# Tuning a minibinder against an LprI family protein

The target was a lysozyme inhibitor LprI family protein from *Rosenbergiella collisarenosi*.

Target sequence: MSHTDGYLGYLSCTEKVYQHSEHLLSVSLIDYRNKIEALGDRETVKFFNQNQQDWLNYRDSTCRYLSSSAIKGSDAYTHLYQLCILTENYNRIDFLNRPIPIS

Starting minibinder sequence: MDNFFMVIVPALILLLIDNGDAAVKFVKSIPKNLSEPEKRKIRYLIEYLKIYQEEGGDSPEVREVIKELEKRVQ

Predicted complex (target, then binder):
């Protein structure tokens, strides 16, 4: 395999991992929200929903900033953005797999 | 996933592209007595590499790296 073919495979792999991380995040969110709702505490649900929205805004803002070192529309920009998003997604997935807070 | 994991995943794949034998040597140096949080990171890396195989990056060295990493998560 040539170095060019391997690098193209790496870029394609990153895009697929990015897509997979979005799916895992979605599943993890559904599972975590179900656990929170099962507690029956509406204020806890409200706090989680706010936390999730704040995290999503943080992720998107951070990754636009970190990818800004590359030319927008380039493969380098797309790669940096996808790498940043999938990283934040996996960190969030780990958070969502922790035991829910209870008093 | 901390910043260390973020650096290792891209670096390993780029090393596999540039010098696959060096990548194998690096993975063989990883201890087998990892903690559960460390094993979870290795499982994410294995998943990434298996997708890399499907995307045209497969090689004997990629297969060996995966095999060696799997020993660390047993």
């Amino acid at each position: 395999m040539s170095h060019t073919d391997g690098y193209l495979g790496y870029l394609s792999c990153t895009e697929k991992v990015y897509q997979h991380s979005e799916h895992l995040l979605s599943v993890s969110l559904i599972d975590y929200r179900n656990k929170i709702e099962a507690l029956g505490d509406r204020e806890t649900v409200k706090f989680f929903n706010q936390n999730q929205q704040d995290w999503l805004n943080y992720r998107d803002s951070t990754c636009r900033y970190l990818s800004s070192s590359a030319i927008k529309g380039s493969d380098a920009y797309t790669h940096l953005y996808q790498l940043c998003i999938l990283t934040e997604n996996y960190n969030r997935i780990d958070f969502l797999n922790r035991p829910i807070p209870i008093s | 996933m901390d910043n260390f994991f973020m650096v290792i995943v891209p670096a390993l794949i780029l090393l596999l592209i540039d010098n696959g034998d060096a990548a194998v040597k690096f993975v063989k140096s990883i201890p087998k007595n990892l903690s559960e949080p460390e094993k979870r990171k290795i499982r994410y890396l294995i998943e990434y590499l298996k997708i890399y195989q499907e995307e045209g990056g497969d090689s004997p060295e990629v297969r060996e790296v995966i095999k060696e990493l799997e020993k660390r998560v047993q």

Every structure and binding outcome described here was predicted by computer rather than measured.

## The N-terminal loop and the contacts around target Y10

The first mutant, N3F, put an aromatic ring in the binder's N-terminal loop, where N3 had no lasting contact with the target. The variant's predicted engagement with the target faded. The binder could no longer be placed reliably, so the contacts offered no explanation. The starting design remained the parent sequence, the best design so far and the base for the next change.

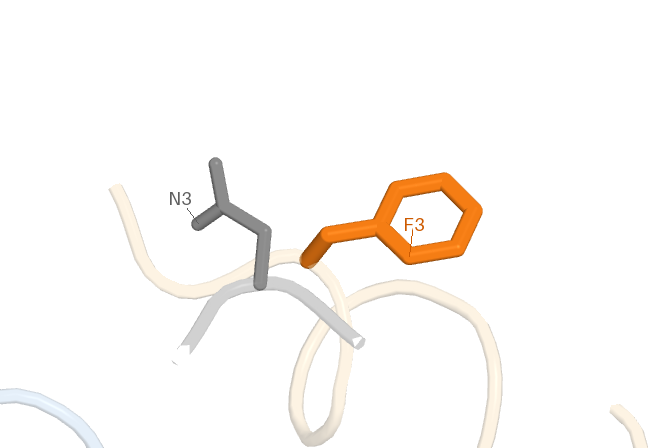
N3F, with no target residue near enough to draw; close-ups show the old side chain in gray, the new one in orange and target residues in blue. In every panel, a dashed line is a polar contact in that particular model; the discussion ignores those that don't recur across predictions.

Let's talk about I17K, in the binder's first helix, where I17 rested against target H3 and G6. The change was predicted to hurt binding badly, and no dependable bound arrangement emerged. Glycine has no side chain, so a neighbor can lie close to the target's helix there. Such a snug spot probably suited a hydrocarbon better than a lysine, whose charge prefers water.

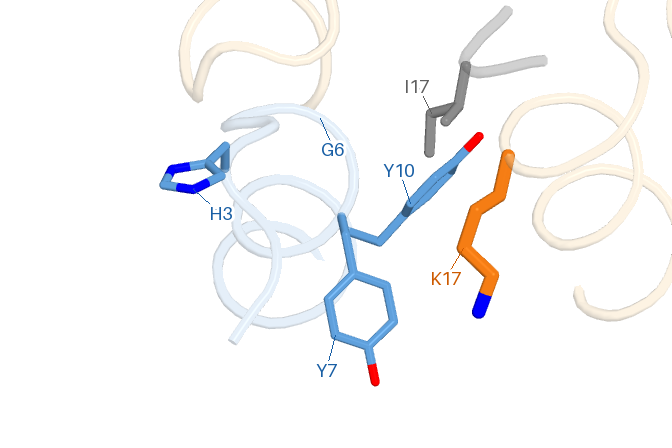
I17K beside target H3, G6, Y7 and Y10.

Y52L removed a ring from the binder's third helix that lay across target G9, Y10 and C13. With Y52L, the binder was expected to bind far less tightly. Its position on the target became uncertain. Leucine is hydrophobic too, which suggested that this surface needed the reach, flat face or hydroxyl of tyrosine.

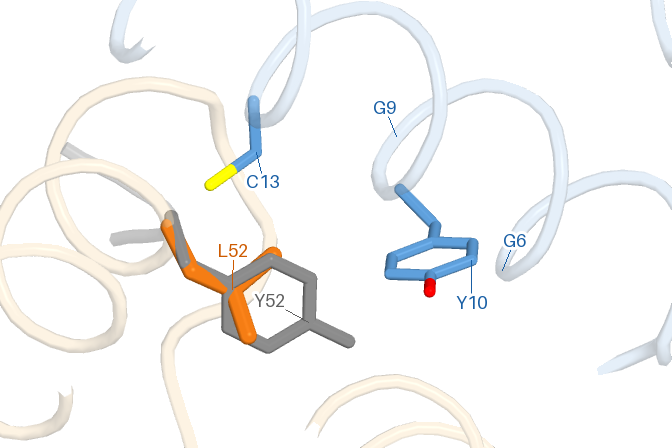
Y52L with target G6, G9, Y10 and C13.

I17L replaced the isoleucine next to target H3 and G6 with its isomer. As modeled, the change appeared to leave binding about the same, and the parent sequence kept I17. The leucine touched target G6 and Y7, a small shift along the same patch. Taken with the lysine result, this implied that nonpolar character mattered more here than the exact branching.

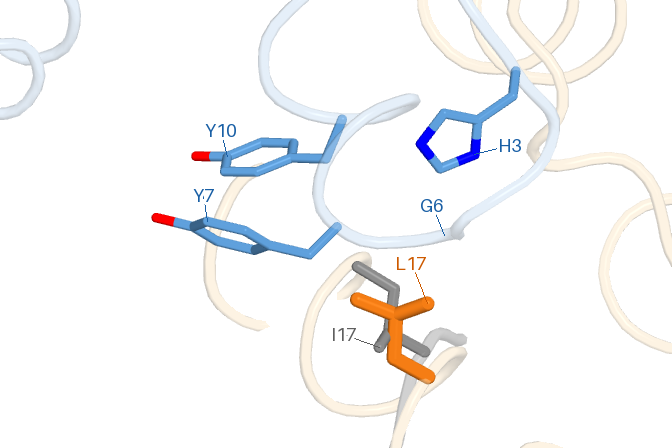
I17L beside target H3, G6, Y7 and Y10.

M1F changed the binder's first residue, which had no consistent partner on the target. This variant's engagement was predicted to weaken. No trustworthy placement was found for it, and with no steady contact at M1 to lose, the cause stayed unclear.

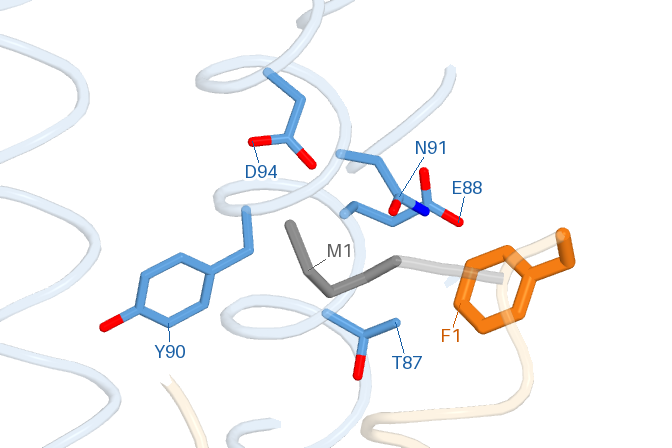
M1F laid onto the parent's pose, near target T87, E88, Y90, N91 and D94.

## Target D94 and the middle of the interface

Next, consider Y44R in the third helix, where the binder's tyrosine leaned on target Y90 and hydrogen-bonded to target D94. The change helped predicted binding, and this mutant became the parent sequence. R44 still lay against Y90 but now formed a salt bridge with D94. Arginine likely suited both neighbors, since its long stem can rest on an aromatic ring while its positive tip pairs with a carboxylate.

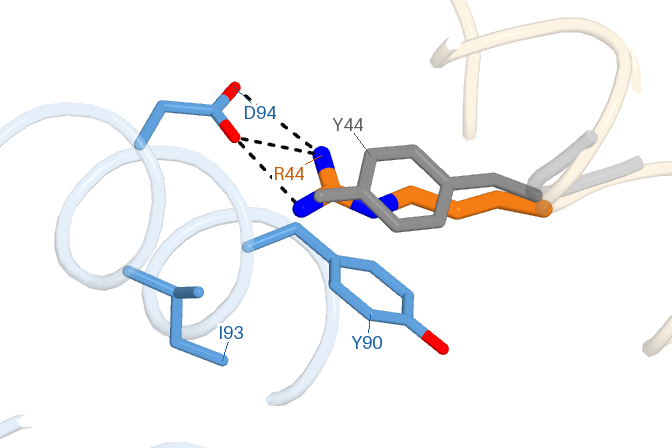
Y44R with target Y90, I93 and D94.

One helical turn away, R40E reversed the charge of another binder arginine that formed a salt bridge with target D94. With R40E, the binder was expected to hold on less tightly. E40 found no stable contact with the target. Losing the bridge, perhaps along with repulsion between the two acids, was the likely cost, even with R44 still present.

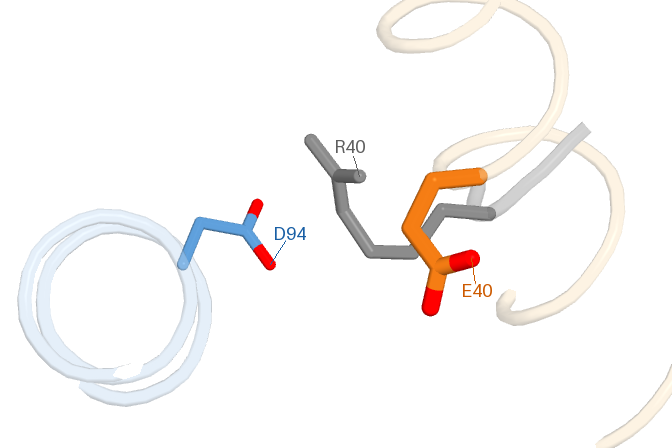
R40E and target D94.

Y48A cut a central third-helix tyrosine down to a methyl group. Y48 had nestled among target Y10, C13, T14 and V17 and made a hydrogen bond to T14. When modeled, the change appeared to impair binding severely, leaving no convincing complex. Alanine could supply neither the broad ring nor the hydroxyl, so the binder had probably lost an anchor.

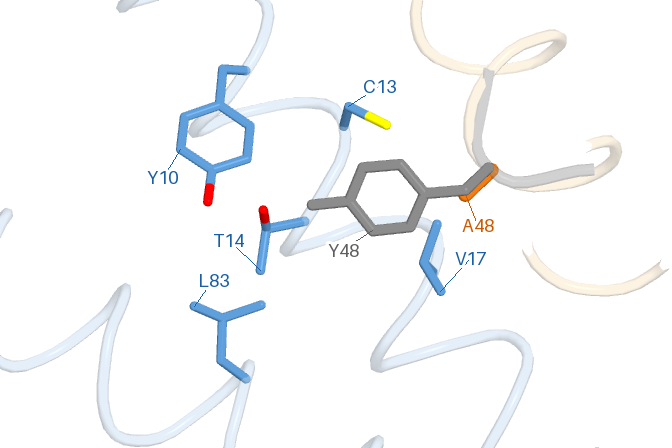
Y48A laid onto the parent's pose, with target Y10, C13, T14, V17 and L83.

R44M put a flexible, uncharged side chain in place of the arginine that spanned target Y90 and D94. The variant's computed engagement with the target declined. M44 kept the contact with Y90 but lost the link to D94, which suggested that nonpolar contact was only part of what arginine contributed.

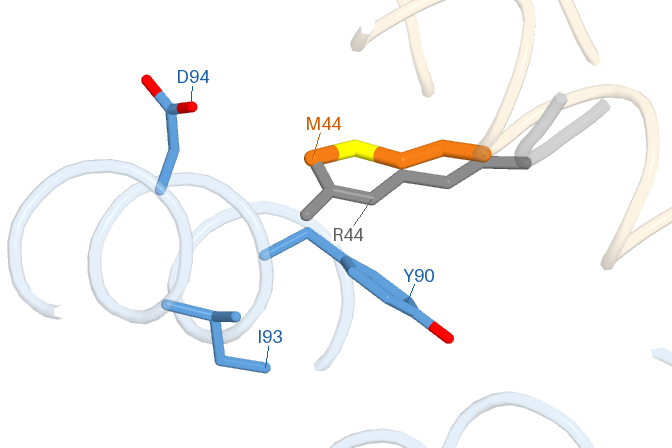
R44M with target Y90, I93 and D94.

Let's turn to P10W in the first helix, where the binder's proline only grazed target Y10 and L83. The change was predicted to do great harm to binding. The tryptophan mutant had no well-defined position on the target. A light contact need not mean there is room to spare, and the bulky ring may have crowded the two proteins apart, although losing proline's backbone constraint could also have mattered.

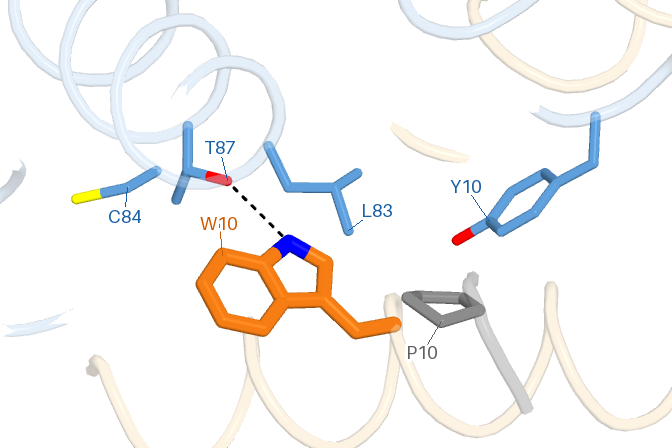
P10W among target Y10, L83, C84 and T87.

## Along the binder's third helix

E55T shortened a well-connected residue. Binder E55 touched target G9, S12, C13 and K16, with a hydrogen bond to S12 and a salt bridge to K16. With E55T, the binder was expected to bind more tightly, and the change joined Y44R in the parent sequence. T55 kept the same neighbors but traded those polar links for a hydrogen bond to the backbone of G9. A compact side chain may have fitted this spot better, and exposed salt bridges between flexible residues often contribute little.

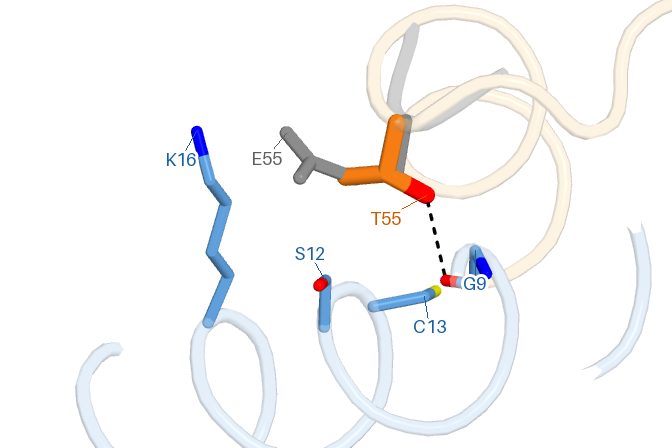
E55T with target G9, S12, C13 and K16.

R44Y restored the original tyrosine in this new background, replacing the arginine that lay on target Y90 and paired with D94. The modeled reversal appeared to impair binding. Y44 again touched Y90 and hydrogen-bonded to D94. Elsewhere, binder F5 reached target T87 and binder E47 gained a hydrogen bond to target H20, while binder Y48 lost its close packing with target T14. The gains did not compensate, consistent with the salt bridge being the more useful interaction.

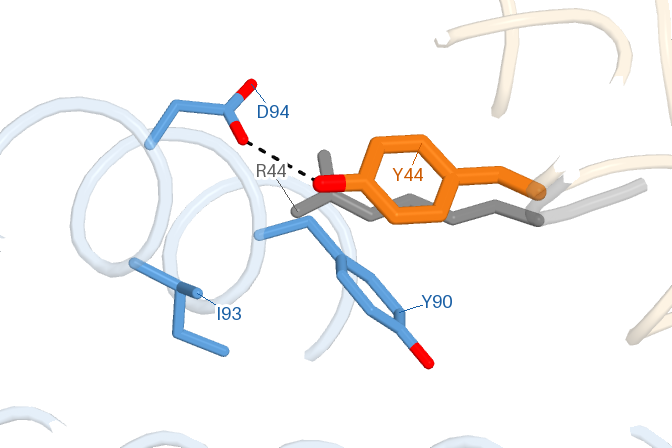
R44Y with target Y90, I93 and D94.

R44Q offered the same target pair, Y90 and D94, a shorter, neutral amide in place of arginine. Predicted engagement fell sharply. Q44 merely brushed Y90 and had no link to D94. The variants at this position now suggested a pattern: arginine supplied both ring contact and charge pairing, tyrosine and methionine kept the ring contact without the charge, and glutamine provided neither well.

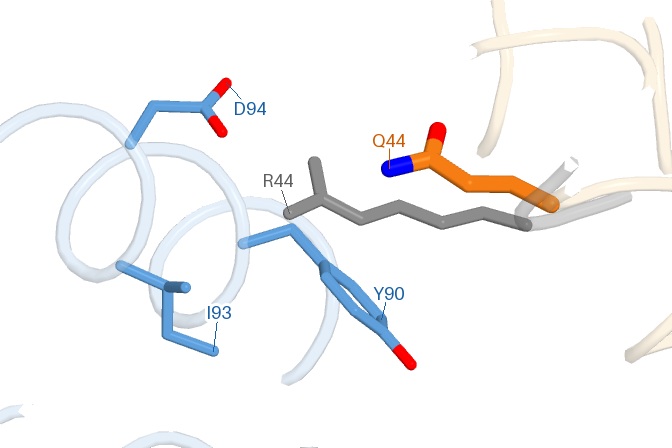
R44Q with target Y90, I93 and D94.

## Near the target's N-terminus

Let's look at D18F in the first helix, where the binder's aspartate made only glancing contact with target H3. The change helped predicted binding greatly and was carried into the parent sequence alongside Y44R and E55T. F18 settled against H3. Its ring probably gave the histidine a broad surface to lie on, which a small, strongly hydrated aspartate could not offer.

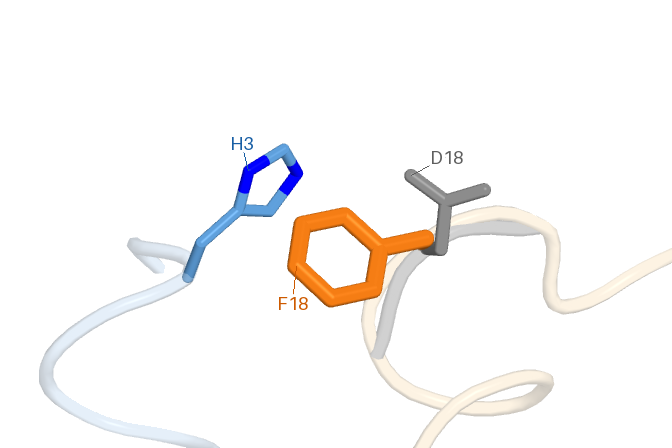
D18F beside target H3.

G56S added a small side chain in the loop after the third helix, where the binder's glycine skimmed target M1 and D5. With G56S, the binder was expected to bind much less tightly. S56 made only faint contact with target G9. Binder Y52 also lost a hydrogen bond to the backbone of target G6, and binder D2 lost contact with target T87. Glycine allows backbone angles that other residues resist, so serine may have strained the turn and shifted how the binder sat.

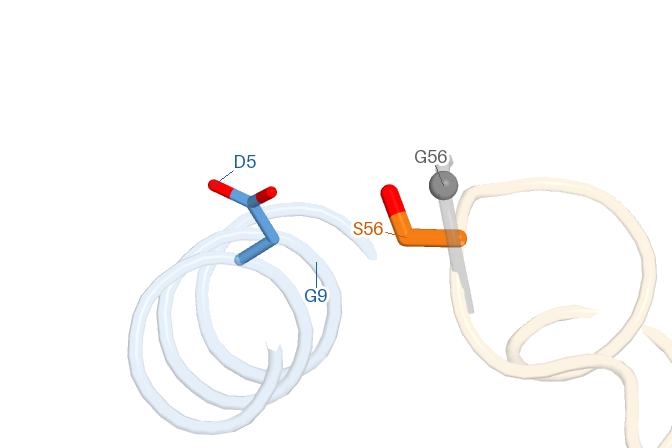
G56S near target D5 and G9.

## Around target T87, H20 and K16

M6T placed a smaller, more polar residue in the binder's N-terminal loop, where methionine stretched over target L83, C84 and T87. In the model, binding appeared essentially unaffected, and the parent sequence kept M6. T6 touched only T87, but binder M1 picked up a contact with target C84. The loop may have rearranged enough to make up the difference.

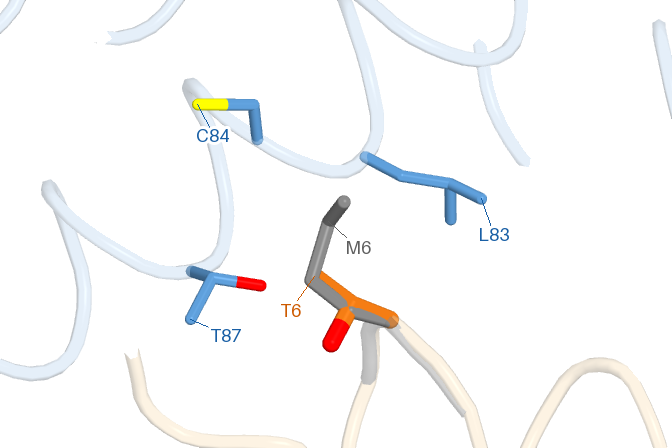
M6T with target L83, C84 and T87.

E47N shortened and neutralized a third-helix residue that had only marginal contact with target H20 and Y90. The variant's predicted engagement dropped steeply, and its bound position could not be established. Such light contacts did not explain so large an effect. E47 might have supported the binder's own helix, since asparagine favors helices less than glutamate does.

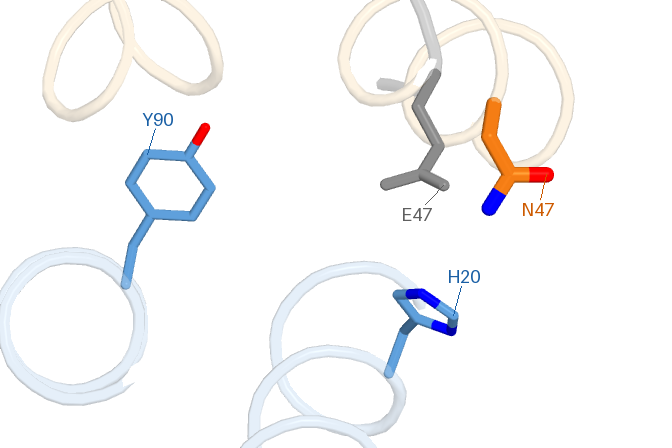
E47N near target H20 and Y90.

T55N replaced the threonine that sat against target G9, S12, C13 and K16 and hydrogen-bonded to the G9 backbone. As for its effect, the change was predicted to hurt binding, so T55 stayed. N55 touched and hydrogen-bonded to S12 and K16 but let go of G9 and C13. Farther away, binder D2 exchanged its contact with target T87 for a backbone hydrogen bond with target N91, and binder P10 closed in on target L83. Both glutamate and asparagine made polar links to S12 and K16 and both trailed threonine, suggesting that the close fit at the G9 backbone was worth more.

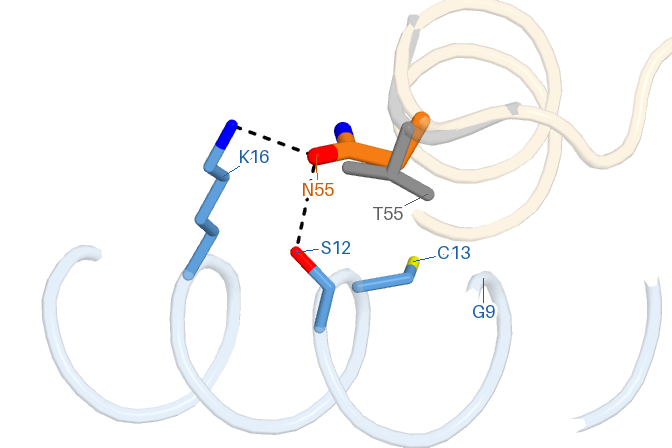
T55N with target G9, S12, C13 and K16.

## The whole interface

The best design carried Y44R, E55T and D18F. Its interface was modeled with confidence, and its predicted binding was far better than that of the starting design.

Final sequence: MDNFFMVIVPALILLLIFNGDAAVKFVKSIPKNLSEPEKRKIRRLIEYLKIYQETGGDSPEVREVIKELEKRVQ

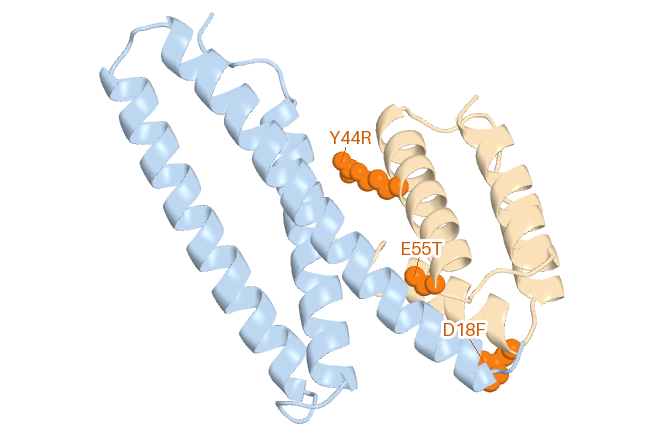
The final complex, with the target in pale blue, the binder in pale orange and the side chains changed by D18F, Y44R and E55T as orange spheres.

The predictions favored a core of binder tyrosines at 48 and 52, covering the target helix around Y10 and C13 with I13 and I51 alongside. Next to that core, position 55 did best with a compact threonine that reached the backbone of target G9. Near target H3 and G6, they favored an aliphatic residue at binder position 17 and a phenylalanine at 18. Target D94 was best met by arginines at 40 and 44, with the latter also lying against target Y90. Binder position 6 accepted either methionine or threonine.

The predictions argued against shrinking the core tyrosines, placing lysine at 17, reversing the charge at 40 or removing it at 44. Added aromatic bulk fared poorly at binder positions 1, 3 and 10. They also favored keeping P10, E47 and G56, which hardly touched the target yet were very costly to replace with the residues tried.